Scientist: A site that mixes oily side chains with charged groups poses a chemical problem: a binder has to cover the former without stripping water from the latter and leaving them unpaired. Here the site belongs to a RidA family protein from Pseudomonadota, and the binder is a nanobody.

The target: MTLTTKVKISSGGAYESVFGYSRAVKADNQLHISGTCATPDFEKADAYEQTKSIMNTIASVIQQADMEMEDVVRTVVYVRDINDAEKVAKAHLETFGTIRPASTIVQVDSMLRTWQRVEIETYAIR

The starting nanobody: EVQLVESGGGLVQPGRSLTLSCAASGFDFDDNDMGWYRQAPGKQRELVALIIVGLTYYADSVKGRFTISRDNAKNSIYLQMNSLRPEDTALYYCAKLRADPLTPPEEIADYWGQGTQVTVSS

This is the structural model for those sequences.
């Protein structure tokens, strides 16, 4: 019987111990990346720019996990306003146009901060 | 402009208590997280306590003795310090935190005030 190897990937960030979560968890060949919003430098940015910030963070986590963006198989996109879907889709296409993961996009009522327009969960398998 | 004004520091004997206060202005207080840091002479500034989305976090050295709280109606945070020890002597800073879950607790402070001095001595 082979046990699943789980490796917790930490950003060192303050929220992880407060909320009891990891930036990502790698279980054997699967990477589960926590929901990600834009960094606060994008507080006044539109949904396109906030999504670009998210993609940069996701790319950094994937690299830390010794994986590639080409390994992404699913994104789940939460938006505050469904009318931002076109801007999010533009950034998503620029990042994933050849990778083409499974994807969901839905509107949600709120995120932790009032300025956050987009949050993305990301899953990768090698 | 972000302004943070600490008060309540002073000279106290070991084992005694103090309450620090911080009045905040210049930002949406309810939509932001806050914390307390301290800096002893010759040392780097260190985390004391955080209050993030209503949840609290404490440095090991103060856990069980210090309590952070916030009052959104008064745009203020507080630090109740009980069972004070000489090693608690420091300049205590109120801090506004970045809304960035990727940043470590030691580096997440975005703005802080001038500080209030706490001295614990016989």
């Amino acid at each position: 019987m082979t046990l699943t190897t789980k490796v917790k990937i930490s950003s060192g960030g303050a929220y992880e111990s407060v909320f009891g979560y990891s930036r990502a968890v790698k279980a054997d060949n699967q990477l589960h990346i926590s929901g990600t919003c834009a960094t606060p430098d994008f507080e006044k940015a539109d949904a396109y720019e906030q999504t670009k910030s998210i993609m940069n963070t996701i790319a950094s986590v994937i690299q830390q996990a010794d994986m590639e963006m080409e390994d992404v198989v699913r994104t789940v996109v939460y938006v505050r306003d469904i009318n931002d879907a076109e801007k999010v889709a533009k950034a998503h296409l620029e990042t994933f146009g050849t990778i083409r993961p499974a994807s969901t996009i839905v509107q949600v009522d709120s995120m932790l901060r009032t300025w956050q327009r987009v949050e993305i969960e990301t899953y990768a398998i090698r | 402009e972000v302004q943070l004004v600490e008060s309540g520091g002073g000279l106290v004997q070991p084992g005694r208590s103090l309450t620090l206060s911080c009045a905040a202005s210049g930002f949406d207080f309810d939509d932001n997280d806050m914390g307390w840091y301290r800096q002893a002479p010759g040392k780097q500034r260190e985390l004391v306590a955080l209050i993030i989305v209503g949840l609290t976090y404490y440095a090991d050295s103060v856990k069980g003795r210090f309590t952070i709280s916030r009052d959104n109606a008064k745009n203020s945070i507080y630090l109740q310090m009980n069972s004070l020890r000489p090693e608690d002597t420091a300049l205590y800073y109120c801090a506004k935190l970045r809304a960035d879950p990727l940043t470590p607790p030691e580096e997440i402070a975005d703005y802080w005030g001038q500080g209030t001095q706490v001295t614990v001595s016989s």

Colleague: Every structure and binding effect here is computed, and none is measured. Numbering runs sequentially along each chain, with no antibody scheme. Each step modifies the best design so far, the reference.

Scientist: Imagine the binder with N32D/L50K/L102Q/P105G. N32 grazes target R113, L50 has no steady partner, and L102 and P105 rest on target S11 and A14. How would affinity compare?

Colleague: Predicted affinity is far lower, and no reliable pose emerges. Glycine may loosen CDR3, but four simultaneous replacements obscure the cause.

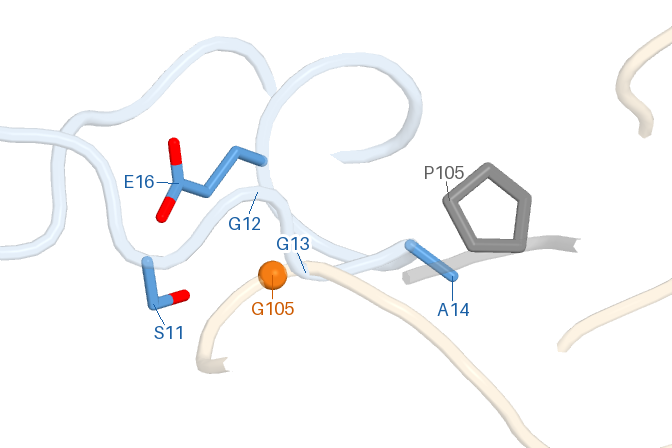
P105G overlaid on the earlier pose near target G13 and A14, with the old side chain gray, the new residue orange and the target blue. In every panel, a dashed line is a polar contact in that particular model; the text counts only contacts that most of the models share.

Scientist: Does binding rise after N32Y/I52V/V53L/Y57D? N32 skims target R113. In CDR2, I52 meets target Y15, V18 and F19, V53 meets F19 and L112, and Y57 meets V18.

Colleague: No, predicted binding falls steeply, leaving the placement uncertain. Reshaping three hydrophobic contacts together may spoil their fit.

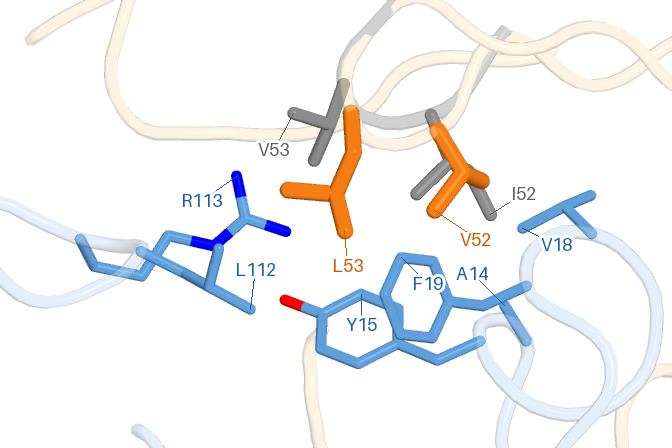
I52V/V53L beside target Y15, V18, F19 and L112.

Scientist: Suppose L55V/P101A/L102N/P104N were present. L55 covers target V18 and F19, P101 touches Y15, L102 touches S11, and P104 brushes G12 through A14. Would this be a poorer binder?

Colleague: Yes, poorer by prediction, with no dependable pose. Trimming the leucines and removing two prolines could cost both packing and loop stiffness.

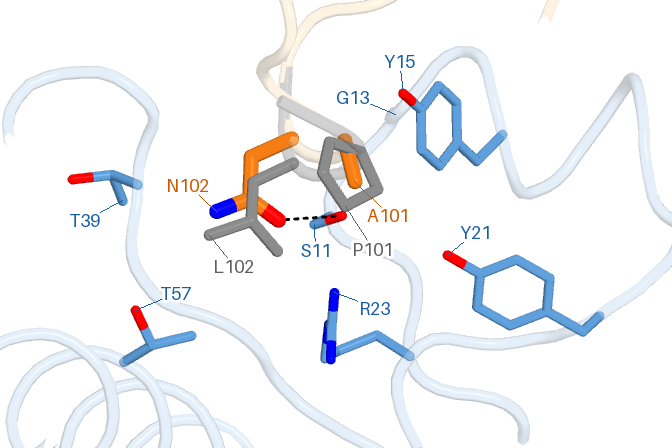
P101A/L102N near target S11, Y15 and R23.

Scientist: Picture just Y57K, where the tyrosine lies against target V18. How does affinity compare?

Colleague: It is predicted to be higher, so this becomes the reference. K57 keeps the V18 contact and hydrogen-bonds to target S17. A flexible chain with a polar tip may suit this part of the helix.

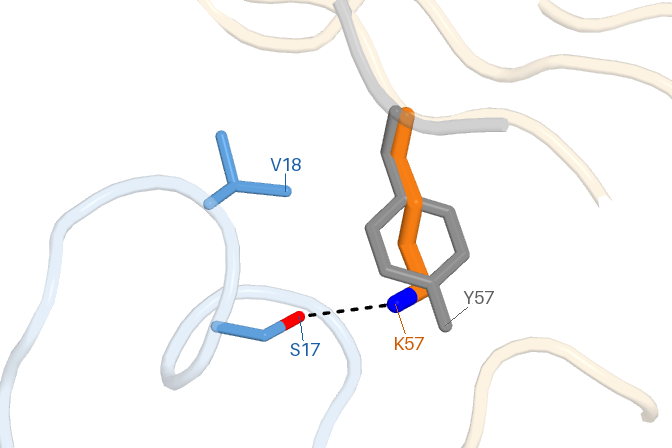
Y57K beside target S17 and V18.

Scientist: Binder V53 touches target F19 and L112. Does V53F raise binding?

Colleague: No, modelled binding falls. The ring keeps both partners and also reaches target Y15 and R113, so the contacts alone don't explain the loss.

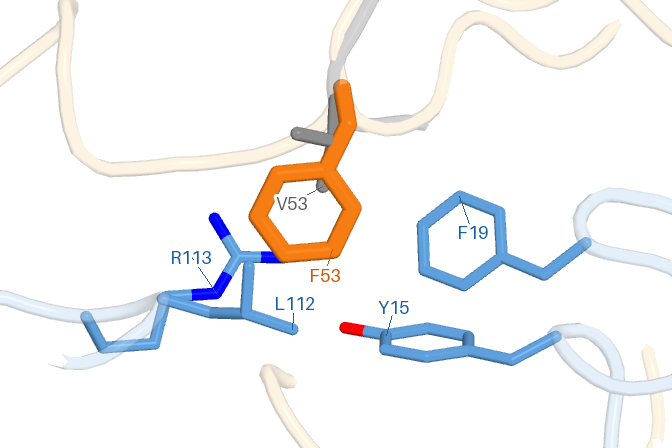
V53F among target Y15, F19, L112 and R113.

Scientist: Would D33Y/A99D/D100T/I108L make a poorer binder? D33, in CDR1, hydrogen-bonds to target Y15 and forms a salt bridge with R113. A99 touches target R113, D100 touches P40, and I108 grazes A14 and Y15.

Colleague: Yes, much poorer in the prediction, which finds no trustworthy pose. Tyrosine cannot balance the arginine's charge as D33 does, which is one plausible cause.

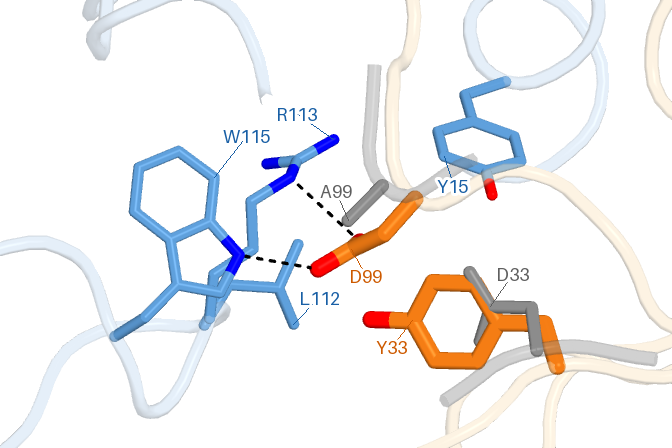
A99D/D33Y near target Y15 and R113.

Scientist: Imagine D33W/L55K/A99M. D33 engages target Y15 and R113, L55 covers V18 and F19, and A99 leans on R113. Where would affinity stand?

Colleague: Far below the reference, as computed, with the placement unresolved. I suspect that bulky groups crowd target R113 as it loses an acidic partner, while lysine brings charge to an oily patch.

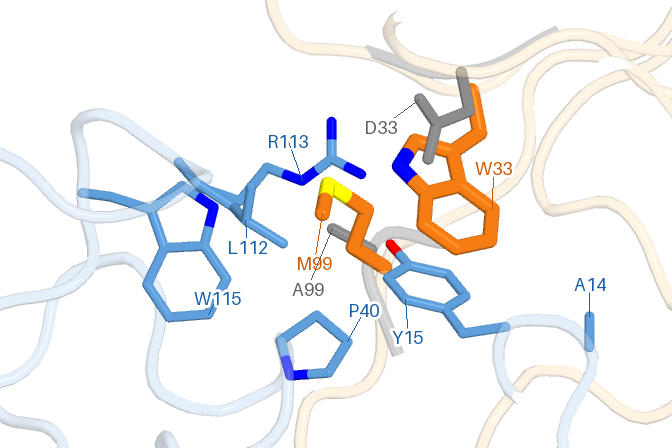
A99M/D33W overlaid on the earlier pose near target Y15, P40 and R113.

Scientist: Does binding rise with I52L/P101E/L102F? In the reference, I52 touches target Y15 and V18, P101 touches Y15, and L102 touches T57.

Colleague: Yes, it is predicted to rise, and all three carry forward. E101 forms a salt bridge with target R23, hydrogen-bonds to Y21 and makes a backbone hydrogen bond to S11. F102 lies against target S11, R23 and T57, while L52 adds A14. Charge pairing beside a broad aromatic surface probably helps, though no replacement is isolated.

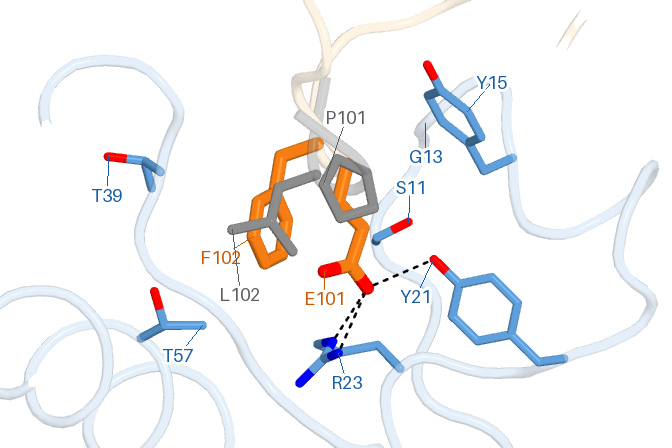
P101E/L102F near target S11, Y21, R23 and T57.

Scientist: Suppose we have D31T/R98H/E101M/F102L. D31 hydrogen-bonds to target R113 and T114, R98 touches P40 and pairs with D41, and E101 and F102 share S11 and R23. Is the binder poorer?

Colleague: Yes, it is expected to be far poorer, and its pose is uncertain. The side chains behind two salt bridges disappear together, which could explain it.

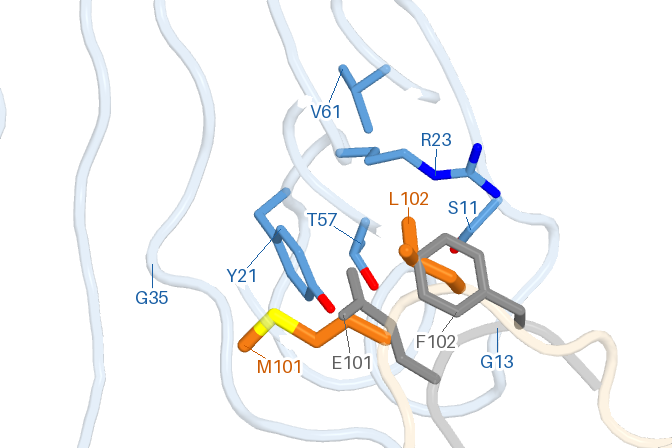
E101M/F102L near target Y21, R23 and T57.

Scientist: How would affinity compare with L52I/E101P/F102L/E107L? L52 touches target A14, Y15 and V18, E101 and F102 together engage S11, Y21, R23 and T57, and E107 has no stable contact.

Colleague: Predicted affinity is lower. I52 trades target A14 for F19, P101 only skims the surface, L102 keeps just T57, and L107 finds no partner. This largely undoes I52L/P101E/L102F, supporting that trio's value.

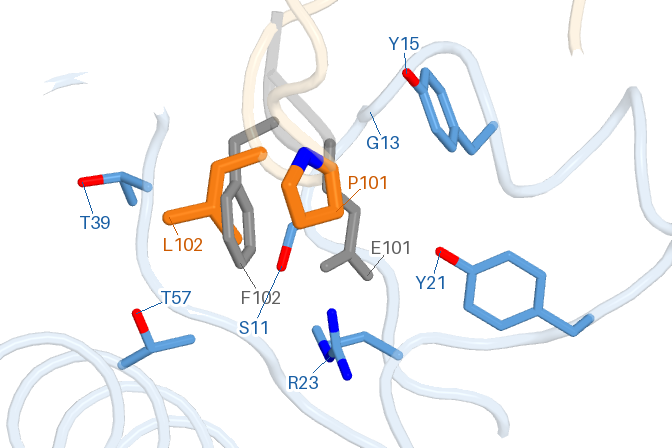
E101P/F102L beside target S11, Y21, R23 and T57.

Scientist: Does D33I/F102G/I108A increase binding? D33 holds target Y15 and R113, F102 covers S11, R23 and T57, and I108 now rests on Y15.

Colleague: No, computed binding drops sharply, without a credible pose. Removing an acid and a ring may weaken two separate parts of the interface.

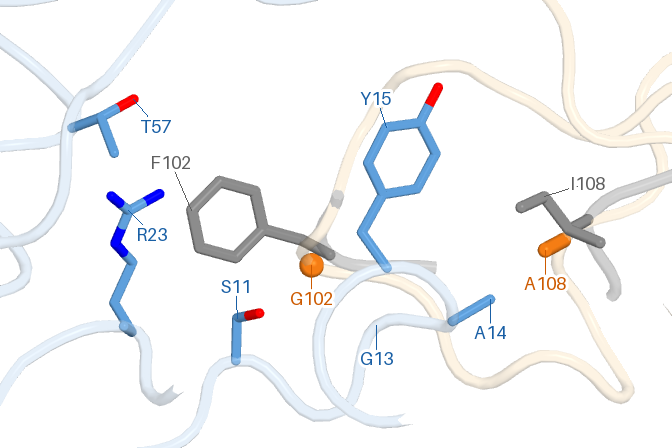
F102G/I108A near target Y15, R23 and T57.

Scientist: Suppose D33T/F102S/P105H/I108F replaces those same three residues, plus P105, which sits on target A14. Is that a poorer binder?

Colleague: Yes, far poorer by prediction, again with no settled placement. Small hydroxyl side chains presumably supply neither the charge of D33 nor the surface of F102.

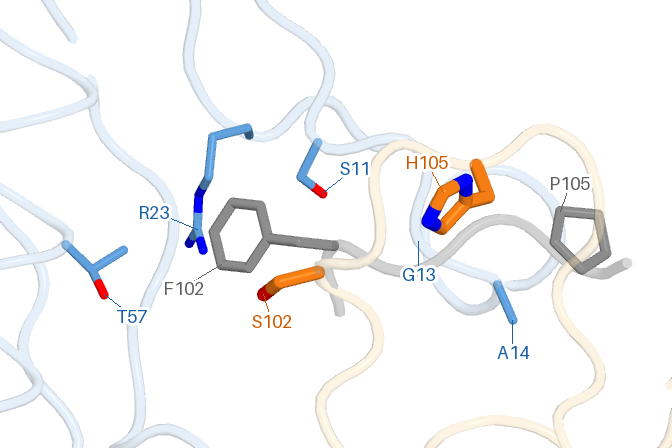
F102S/P105H near target S11, A14 and R23.

Scientist: Imagine V53I/D100P/F102L/P105D. V53 currently touches target Y15, D100 touches P40, F102 spans S11, R23 and T57, and P105 touches A14. What happens to affinity?

Colleague: It is modelled as much lower, and the pose shifts. I53 reaches target L112 and R113, L102 moves to Y21, and D105 makes a backbone hydrogen bond with S11. However, P100 has no steady partner, R98 loses target P40 and D41, and L52 loses V18. The new contacts apparently fail to repay those losses.

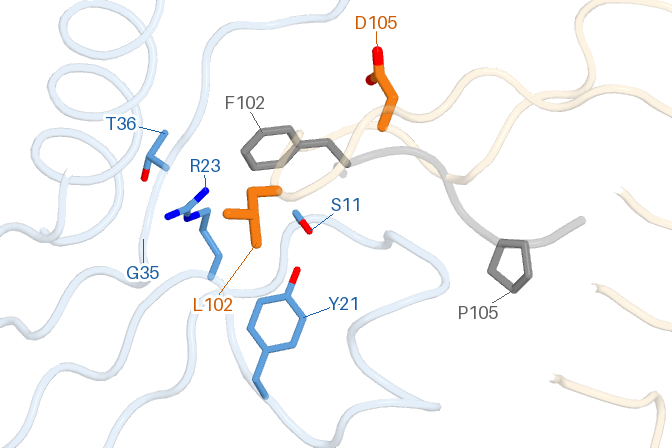
F102L/P105D near target S11, Y21 and R23, with the old binder overlaid on the new pose.

Scientist: Binder T103 shares a backbone hydrogen bond with target A14. Does binding rise after T103V?

Colleague: No, predicted binding stays about flat, and the reference keeps threonine. Valine makes the same bond, probably because it requires only main-chain atoms.

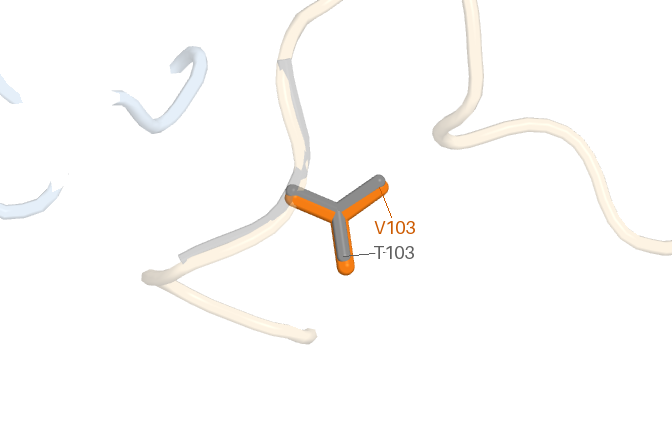
T103V, with no target residue close enough to draw.

Scientist: Would V53F/K57D/A99G/I108A leave a poorer binder? V53 and I108 touch target Y15, K57 touches V18, and A99 touches R113.

Colleague: No, a better one is predicted, and it becomes the reference. F53 contacts target Y15, F19, L112 and R113, D57 keeps V18, G99 makes only glancing contact, and A108 has no steady partner. A backbone bond from E101 to target G13 appears as the one from T103 to A14 goes. Since V53F alone fares worse earlier, context seems to matter: smaller residues at 99 and 108 might make room around target Y15 and R113.

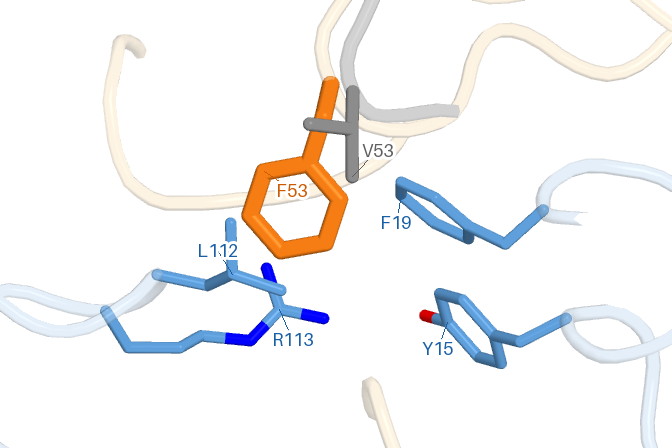
V53F beside target Y15, F19, L112 and R113.

Scientist: Picture D31E/L50H/F102T. D31 bonds to target R113 and T114, L50 grazes A14, and F102 covers S11, R23 and T57. How does affinity compare?

Colleague: It is expected to be far lower, with no reliable pose. A longer acid may misalign the hydrogen bonds, and losing the ring may compound that.

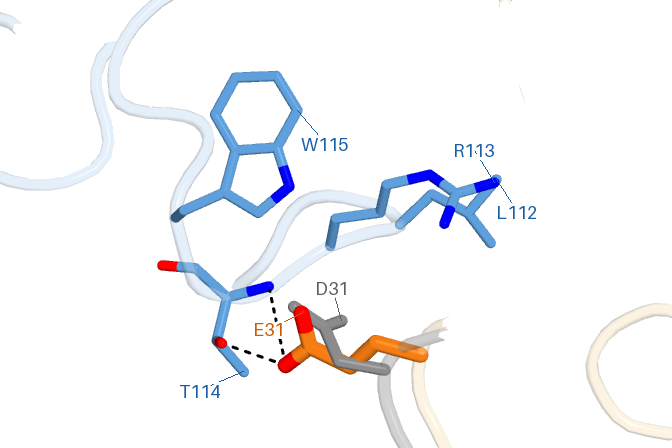
D31E near target R113 and T114.

Scientist: Does binding rise after L55I/R98H/F102T? L55 covers target V18 and F19, R98 pairs with D41, and F102 has those same three partners.

Colleague: No, it falls heavily in the prediction. I55 keeps both contacts, but H98 loses the salt bridge, T102 retains only target S11, and E101 loses packing against S11 and Y21. That suggests the trouble lies in CDR3.

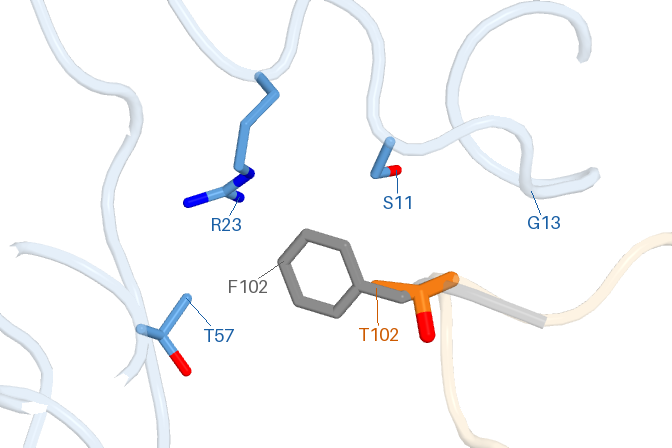
F102T near target S11, R23 and T57.

Scientist: Suppose L52I/F53I/G99A/E101D were present. L52 touches target A14, Y15 and V18; F53 touches Y15, F19, L112 and R113; G99 skims Y15, P40 and R113; and E101 bonds to S11, G13, Y21 and R23. Would the binder be poorer?

Colleague: Yes, much poorer as modelled. I52 and A99 keep similar contacts, and D101 preserves the polar bonds but shifts its packing from target S11 and Y21 to Y15. I53 loses target Y15 and R113, while D33 and D57 also lose packing. Keeping the salt bridges seems insufficient when the surrounding fit loosens.

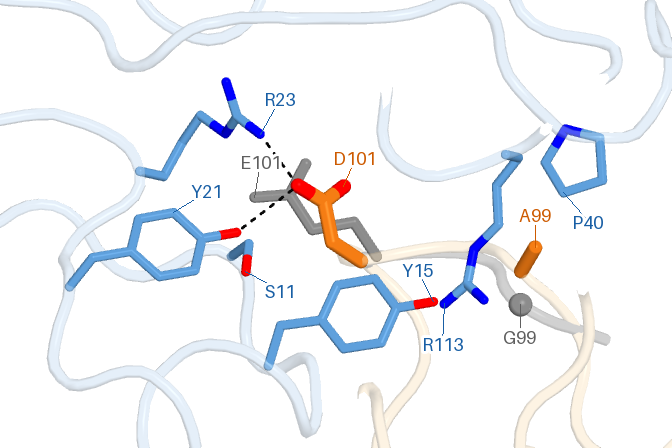
E101D/G99A near target Y15, Y21, R23 and R113.

Scientist: Which design comes out best overall?

Colleague: The one carrying I52L/V53F/Y57D/A99G/P101E/L102F/I108A. It is predicted to bind far better than the start, with a confidently modelled interface.

Its sequence: EVQLVESGGGLVQPGRSLTLSCAASGFDFDDNDMGWYRQAPGKQRELVALILFGLTDYADSVKGRFTISRDNAKNSIYLQMNSLRPEDTALYYCAKLRGDEFTPPEEAADYWGQGTQVTVSS

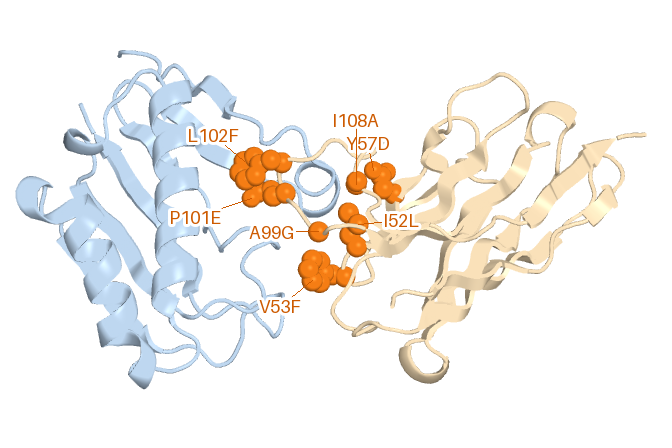
The whole final complex, with the target pale blue, the binder pale orange and side chains that differ from the start as orange spheres.

Scientist: What does this target want from a binder?

Colleague: The predictions favor hydrophobic packing flanked by matched charges. Binder L52, F53 and L55 cover the patch formed by target Y15, V18, F19 and L112, though the ring at 53 is favored only in a background that includes small residues at 99 and 108. Aspartates at 31 and 33 engage target T114, R113 and Y15, and arginine at 98 pairs with target D41. Glutamate at 101 meets target Y21 and R23, beside an aromatic ring at 102. Position 57 accepts either charge in the settings seen, and 103 tolerates valine.

The predictions disfavor removing the acid at 33, the arginine at 98 or the ring at 102, although that evidence comes entirely from grouped replacements. They also caution against adding bulk merely to touch more of the target.